# Minibinder replacements against an Aquilegia coerulea histidine-containing phosphotransfer protein

Target sequence: MADVIGVFSMTVQETLPEVTRLVNAGMEDVKNMEVFVHKIKGSSAGVGACKVVKAADDLLEAMETRNQIRGMHALHAMTNEFHIVREKLDNLAELDARMFAIKAQVLLMMERSRSISSRNS

Starting binder sequence: DIAELVKEYKRLVKIRKKYFKEFMKYPKYNNNDKKGKKNKFDNKYLKIFLRLLIKVLKIDDKIFVILIKKLRKREREEERRKKKEKKD

Structure prediction before any mutation:
Amino acid sequence: MADVIGVFSMTVQETLPEVTRLVNAGMEDVKNMEVFVHKIKGSSAGVGACKVVKAADDLLEAMETRNQIRGMHALHAMTNEFHIVREKLDNLAELDARMFAIKAQVLLMMERSRSISSRNS
Amino acid sequence: DIAELVKEYKRLVKIRKKYFKEFMKYPKYNNNDKKGKKNKFDNKYLKIFLRLLIKVLKIDDKIFVILIKKLRKREREEERRKKKEKKD
């Protein structure tokens, strides 16, 4: 469960507020913004969240031209696409965890059957 | 008890199929953006990842069926042993 999906979600959740603050402040701290945006881009590429990656690239372009309106638009798109992907991945991870729990319970039932037979109790 | 586990697993398989259909539609989004021929990051990797994941999940489903068959076989053998003891 807390695999690649968990790392992606945590990384973007921790970093997105920092990017948001810097964009709202007028995009003057380009160095820190670039570090945070590349962090989001890298994590999103790792899980195939291509629309988050595109929005991150749009934000980097807006930073290059110091265009705050385009920067806020790109940030909004990045945030929306992250929530869409996260919801889908979370639902899939929850489903996988429930299916794993069923398989684990079947294995426990098999193991208890062997243990009872071995002990003769 | 086993029947309840099988019933729930089959239900979850149906829901999983629905999610994958929606996911496969999502990566098909066509943005024929002019620079889009450059940096085509959007669809290929997600499609490959999802197809590999689907293959792994199908194997998992086959393993579950095998486990259930083994567990039910043990139950039938246990019932036969109890009937033999009761007859005596």

All structures and binding outcomes here are computed predictions, not measurements.

## p.Glu8Leu

Problem: The p.Glu8Leu mutant is predicted to outbind the baseline, the best design so far. Agree or disagree?

Solution: Disagree; predicted binding is worse. In the binder's first helix, Glu8 forms a salt bridge with target Arg98 and touches Ile102. Leucine keeps only the Ile102 contact, so the lost charge pair may contribute.

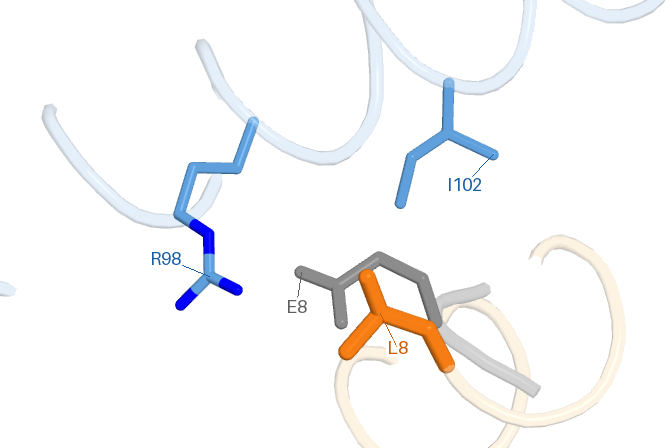
p.Glu8Leu near target Arg98 and Ile102, with the old side chain gray, the new one orange and target residues blue. The close-ups each come from a single predicted structure, whose polar contacts are dashed; only those that persist from model to model count as bonds in the text.

## p.Tyr19Ile

Problem: Does p.Tyr19Ile improve predicted binding?

Solution: No, it stays about the same. Tyr19, in the first helix, lies against target Asn91 and Leu95, whereas isoleucine meets Leu92. One hydrophobic contact may substitute for another. The baseline stands.

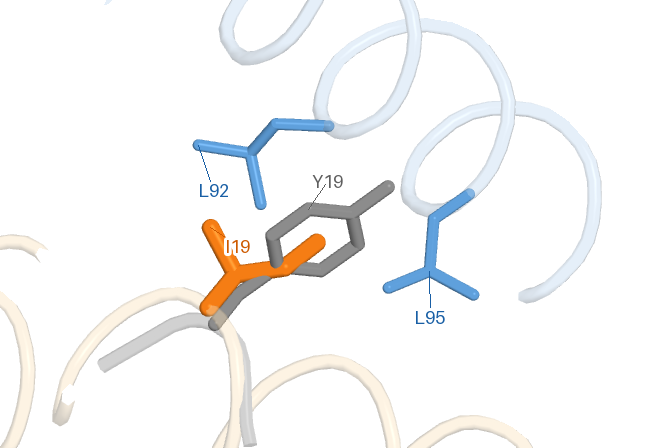
p.Tyr19Ile beside target Leu92 and Leu95.

## p.Phe23Tyr

Problem: Is predicted binding impaired by p.Phe23Tyr?

Solution: Not at all; it's enhanced. Phe23, in the first helix, rests on target Lys88, Leu89 and Leu92. Tyrosine keeps the first two, trades Leu92 for Val85 and hydrogen-bonds to the backbone of target Val47. Its hydroxyl probably helps anchor the ring.

Binder Tyr26 also gains target Val85 and Lys88, and binder Phe49 reaches Val47. This mutant becomes the baseline.

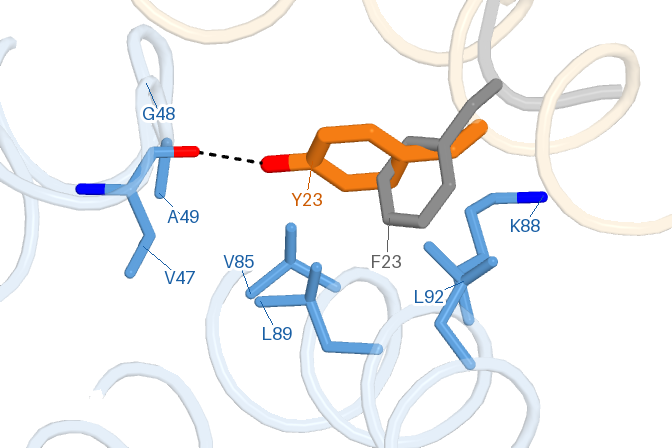
p.Phe23Tyr among target Val47, Val85, Lys88, Leu89 and Leu92.

## p.Tyr19Ser

Problem: p.Tyr19Ser is expected to beat the new baseline. Agree or disagree?

Solution: Disagree; it's about equal. Binder Tyr19 now touches target Asn91, Leu92 and Leu95, and serine retains only Leu92. Together with the isoleucine result, this suggests the ring is dispensable. Tyr19 stays.

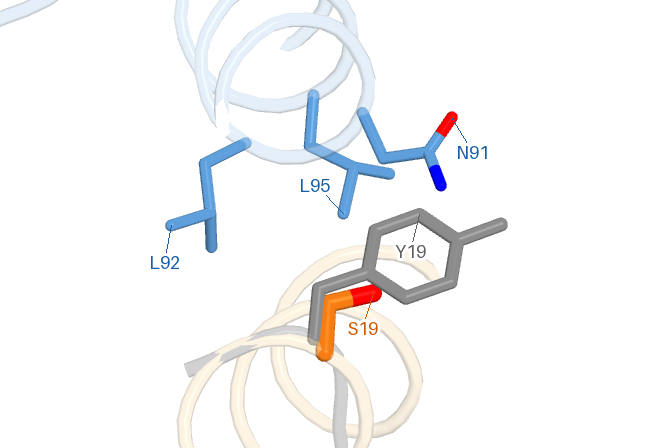
p.Tyr19Ser beside target Asn91, Leu92 and Leu95.

## p.Tyr23Lys

Problem: Does p.Tyr23Lys strengthen binding in the model?

Solution: No, predicted binding is far worse. Lysine loses the hydrogen bond to target Val47 and the contacts with Val85 and Leu89, keeping only Lys88, and the binder repositions. A flexible, charged chain probably cannot replace a ring on this largely hydrophobic patch. Tyr23 stays.

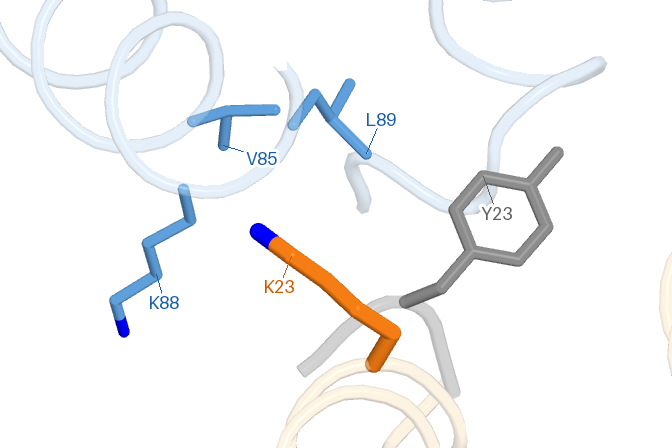
p.Tyr23Lys near target Val85, Lys88 and Leu89.

## p.Arg81Phe

Problem: Is predicted binding impaired by p.Arg81Phe?

Solution: No, it's preserved. Late in the binder's second helix, Arg81 touches target Asn120, while phenylalanine finds no lasting partner. That peripheral contact seems to matter little. The baseline is unchanged.

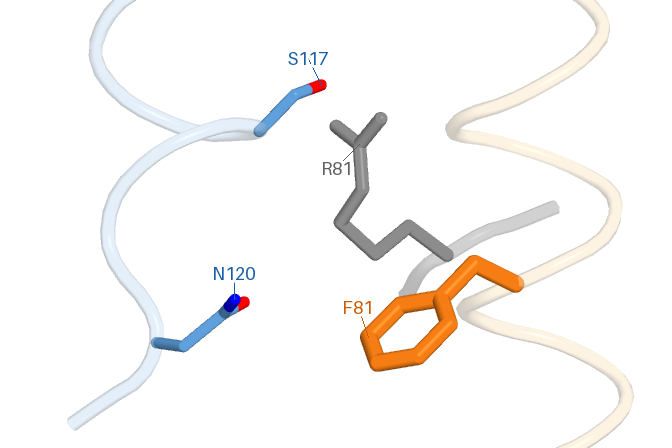
p.Arg81Phe near target Ser117 and Asn120.

## p.Asn31Lys

Problem: The p.Asn31Lys mutant is predicted to bind better than the baseline. Agree or disagree?

Solution: Disagree; it's about equal. Asn31, in the first helix, only grazes target Lys51, Glu81 and Ile84. Lysine holds none of them, so no salt bridge to Glu81 results. The replacement is dropped.

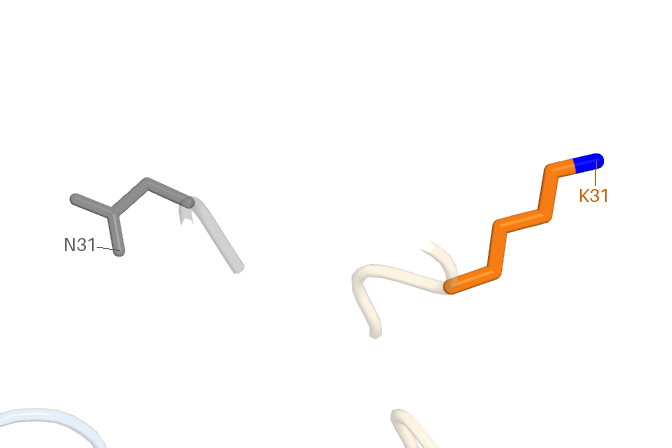
p.Asn31Lys, with no target residue close enough to draw.

## p.Phe49Tyr

Problem: Does p.Phe49Tyr raise predicted affinity?

Solution: No, it falls. Phe49, in the second helix, leans on target Val47. Tyrosine loses that contact, the binder settles differently, and binder Tyr23 and Tyr26 both lose target Lys88. A polar tip may be unwelcome at this hydrophobic spot. Phe49 stays.

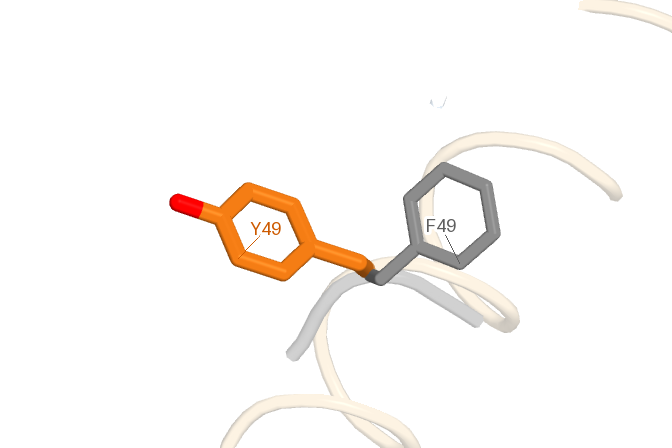
p.Phe49Tyr, with no target residue close enough to draw.

## p.Asn30Leu

Problem: Is modelled binding impaired by p.Asn30Leu?

Solution: No, it's preserved. Asn30, in the first helix, has no consistent partner, while leucine reaches target Lys51. This contact at the rim apparently adds little, and the baseline stands.

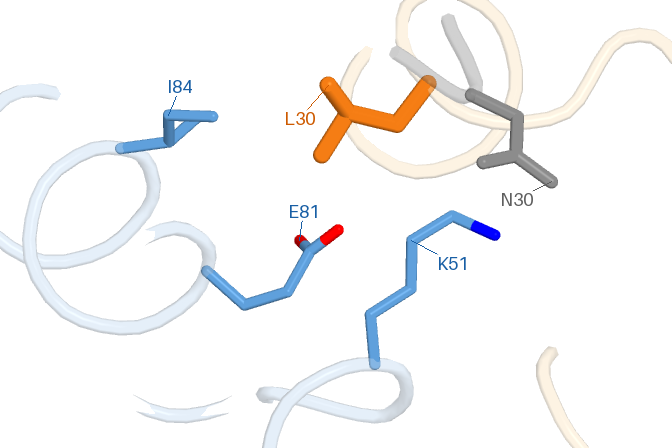
p.Asn30Leu near target Lys51, Glu81 and Ile84.

## p.Leu57Phe

Problem: p.Leu57Phe is expected to outbind the baseline. Agree or disagree?

Solution: Agree; predicted binding is far better. At this second-helix position, both leucine and phenylalanine touch target Met1, so the direct contact does not explain the gain. Elsewhere, binder Phe49 gains target Leu89, and binder Ile63 and Leu67 gain Lys103, although binder Arg16 loses Leu95 and binder Lys70 loses Met110.

The larger ring may fill space better and seat the helix more snugly. This mutant becomes the baseline, carrying p.Phe23Tyr + p.Leu57Phe.

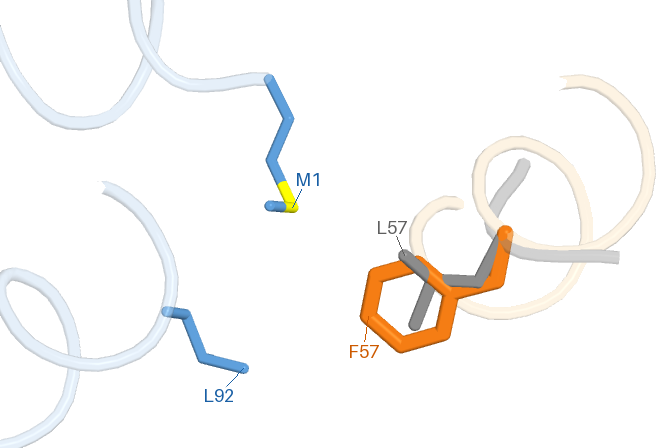
p.Leu57Phe beside target Met1 and Leu92.

## p.Asn30Gln

Problem: Does p.Asn30Gln improve predicted binding?

Solution: No, it stays about the same. Binder Asn30 now brushes target Lys51, and the longer glutamine makes no lasting contact. As with leucine, the position appears tolerant. Asn30 stays.

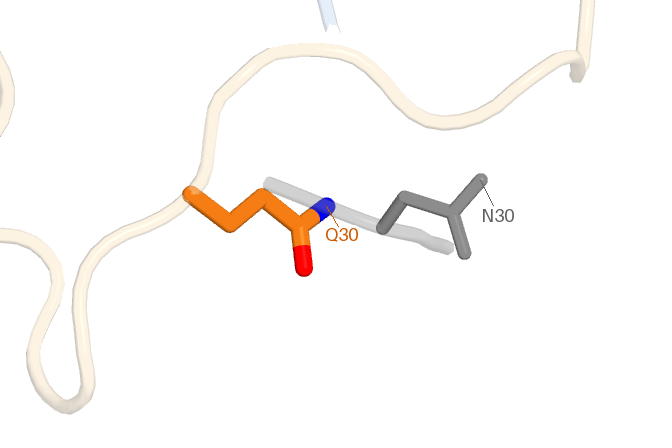
p.Asn30Gln, with no target residue close enough to draw.

## p.Glu8Leu on the current baseline

Problem: Is predicted binding impaired by p.Glu8Leu in this background?

Solution: No, it's preserved. Leucine again gives up the salt bridge to target Arg98 and keeps Ile102. The same local change was costly earlier, so the bridge's value seems to depend on the rest of the interface. Glu8 stays.

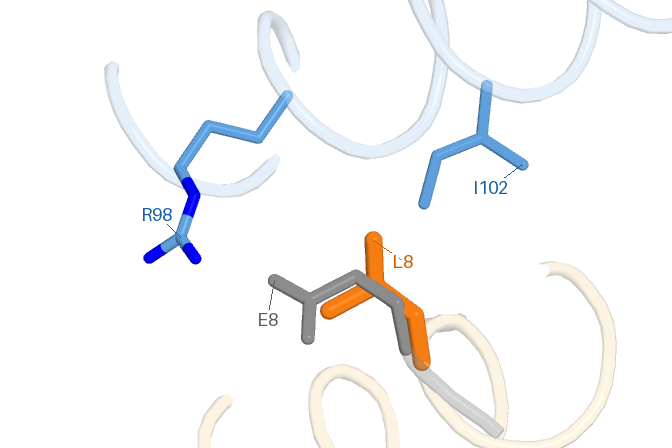
p.Glu8Leu beside target Arg98 and Ile102.

## p.Asp60Leu

Problem: The p.Asp60Leu mutant is predicted to beat the baseline. Agree or disagree?

Solution: Disagree; it's far worse. Asp60, in the second helix, forms a salt bridge with target Lys103 while sitting near the like-charged Asp96. Leucine only skims both, and binder Ile63 also loses Lys103. The bridge probably outweighs any repulsion, so Asp60 stays.

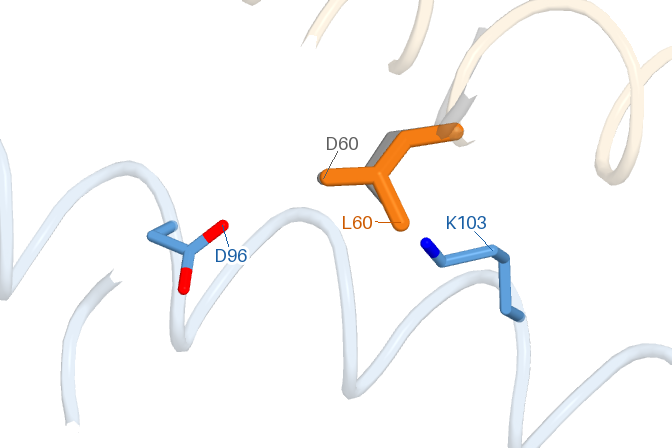
p.Asp60Leu near target Asp96 and Lys103.

## p.Arg11Asp

Problem: Does p.Arg11Asp strengthen predicted binding?

Solution: No, it stays about the same. Arg11, in the first helix, lies near target Arg98, another positive charge. Aspartate removes that pairing but forms no stable bridge, and any repulsion seems to have been mild. The baseline stands.

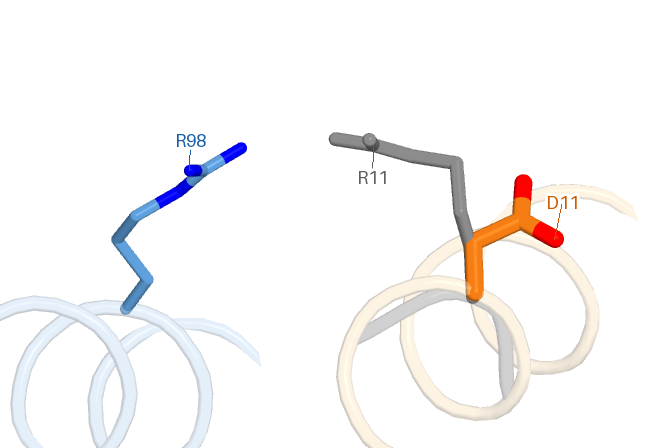
p.Arg11Asp near target Arg98.

## p.Phe49Lys

Problem: Is predicted binding impaired by p.Phe49Lys?

Solution: Yes, it's impaired. Binder Phe49 contacts target Val47 and Leu89. Lysine instead forms a salt bridge with target Asp3 and touches Val4, while the binder moves and its Tyr23 loses the hydrogen bond to Val47. As with tyrosine, adding polarity here seems to unsettle the neighboring contacts. Phe49 stays.

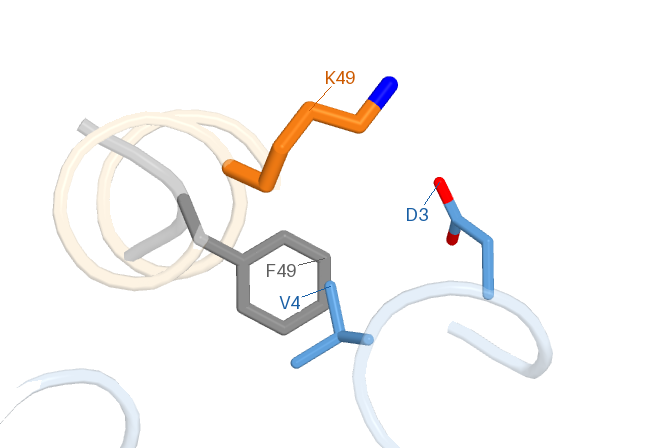
p.Phe49Lys beside target Asp3 and Val4.

## p.Leu46Trp

Problem: p.Leu46Trp is expected to bind better than the baseline. Agree or disagree?

Solution: Disagree; predicted binding is worse. Leu46, in the second helix, lightly touches target Gly48 and Cys50, and tryptophan sits against Gly48. The contacts do not explain the decline, though the large ring may fit this loop poorly. Leu46 stays.

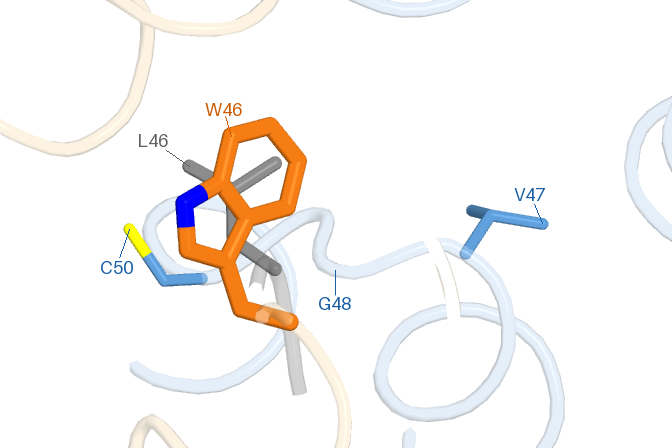
p.Leu46Trp near target Val47, Gly48 and Cys50.

## p.Leu67Lys

Problem: Does p.Leu67Lys raise predicted affinity?

Solution: No, it falls sharply. Leu67, in the second helix, nestles against target Lys103 and Leu107. Lysine keeps only Leu107, while binder Ile63 loses Lys103 and binder Leu71 loses Val106. A positive charge beside target Lys103 probably disrupts this hydrophobic stretch. Leu67 stays.

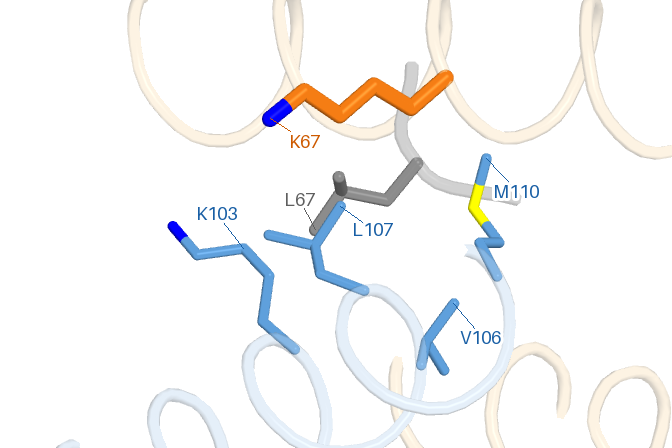
p.Leu67Lys among target Lys103, Val106, Leu107 and Met110.

## The final design: p.Phe23Tyr + p.Leu57Phe

The best design overall carries these two replacements and is predicted to bind far better than the starting binder, with a confidently modelled interface.

Final binder sequence: DIAELVKEYKRLVKIRKKYFKEYMKYPKYNNNDKKGKKNKFDNKYLKIFLRLLIKVFKIDDKIFVILIKKLRKREREEERRKKKEKKD

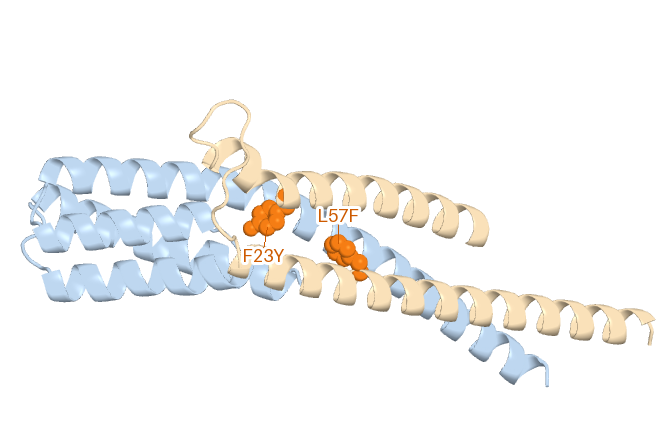
The final complex, with the target pale blue, the binder pale orange and the replaced side chains as orange spheres.

## What this target wants from a binder

The predictions favor aromatic side chains at three binder positions: tyrosine at 23, covering target Val85, Lys88 and Leu89 and hydrogen-bonding to the Val47 backbone; phenylalanine at 49, against Val47 and Leu89; and phenylalanine at 57, beside Met1. Around target Lys103, they favor an acidic partner at binder position 60 and hydrophobic leucine at 67.

Binder Leu5, Tyr9, Leu12, Tyr26, Phe64 and Leu71 also line the modelled interface, but their importance is untested. Binder positions 11, 19, 30, 31 and 81 tolerate the replacements tried without gaining from them, and Glu8 matters in only one of two backgrounds.

The predictions argue against lysine at binder positions 23, 49 and 67, a hydroxyl on the ring at 49, tryptophan at 46, and trading the charge at 60 for leucine.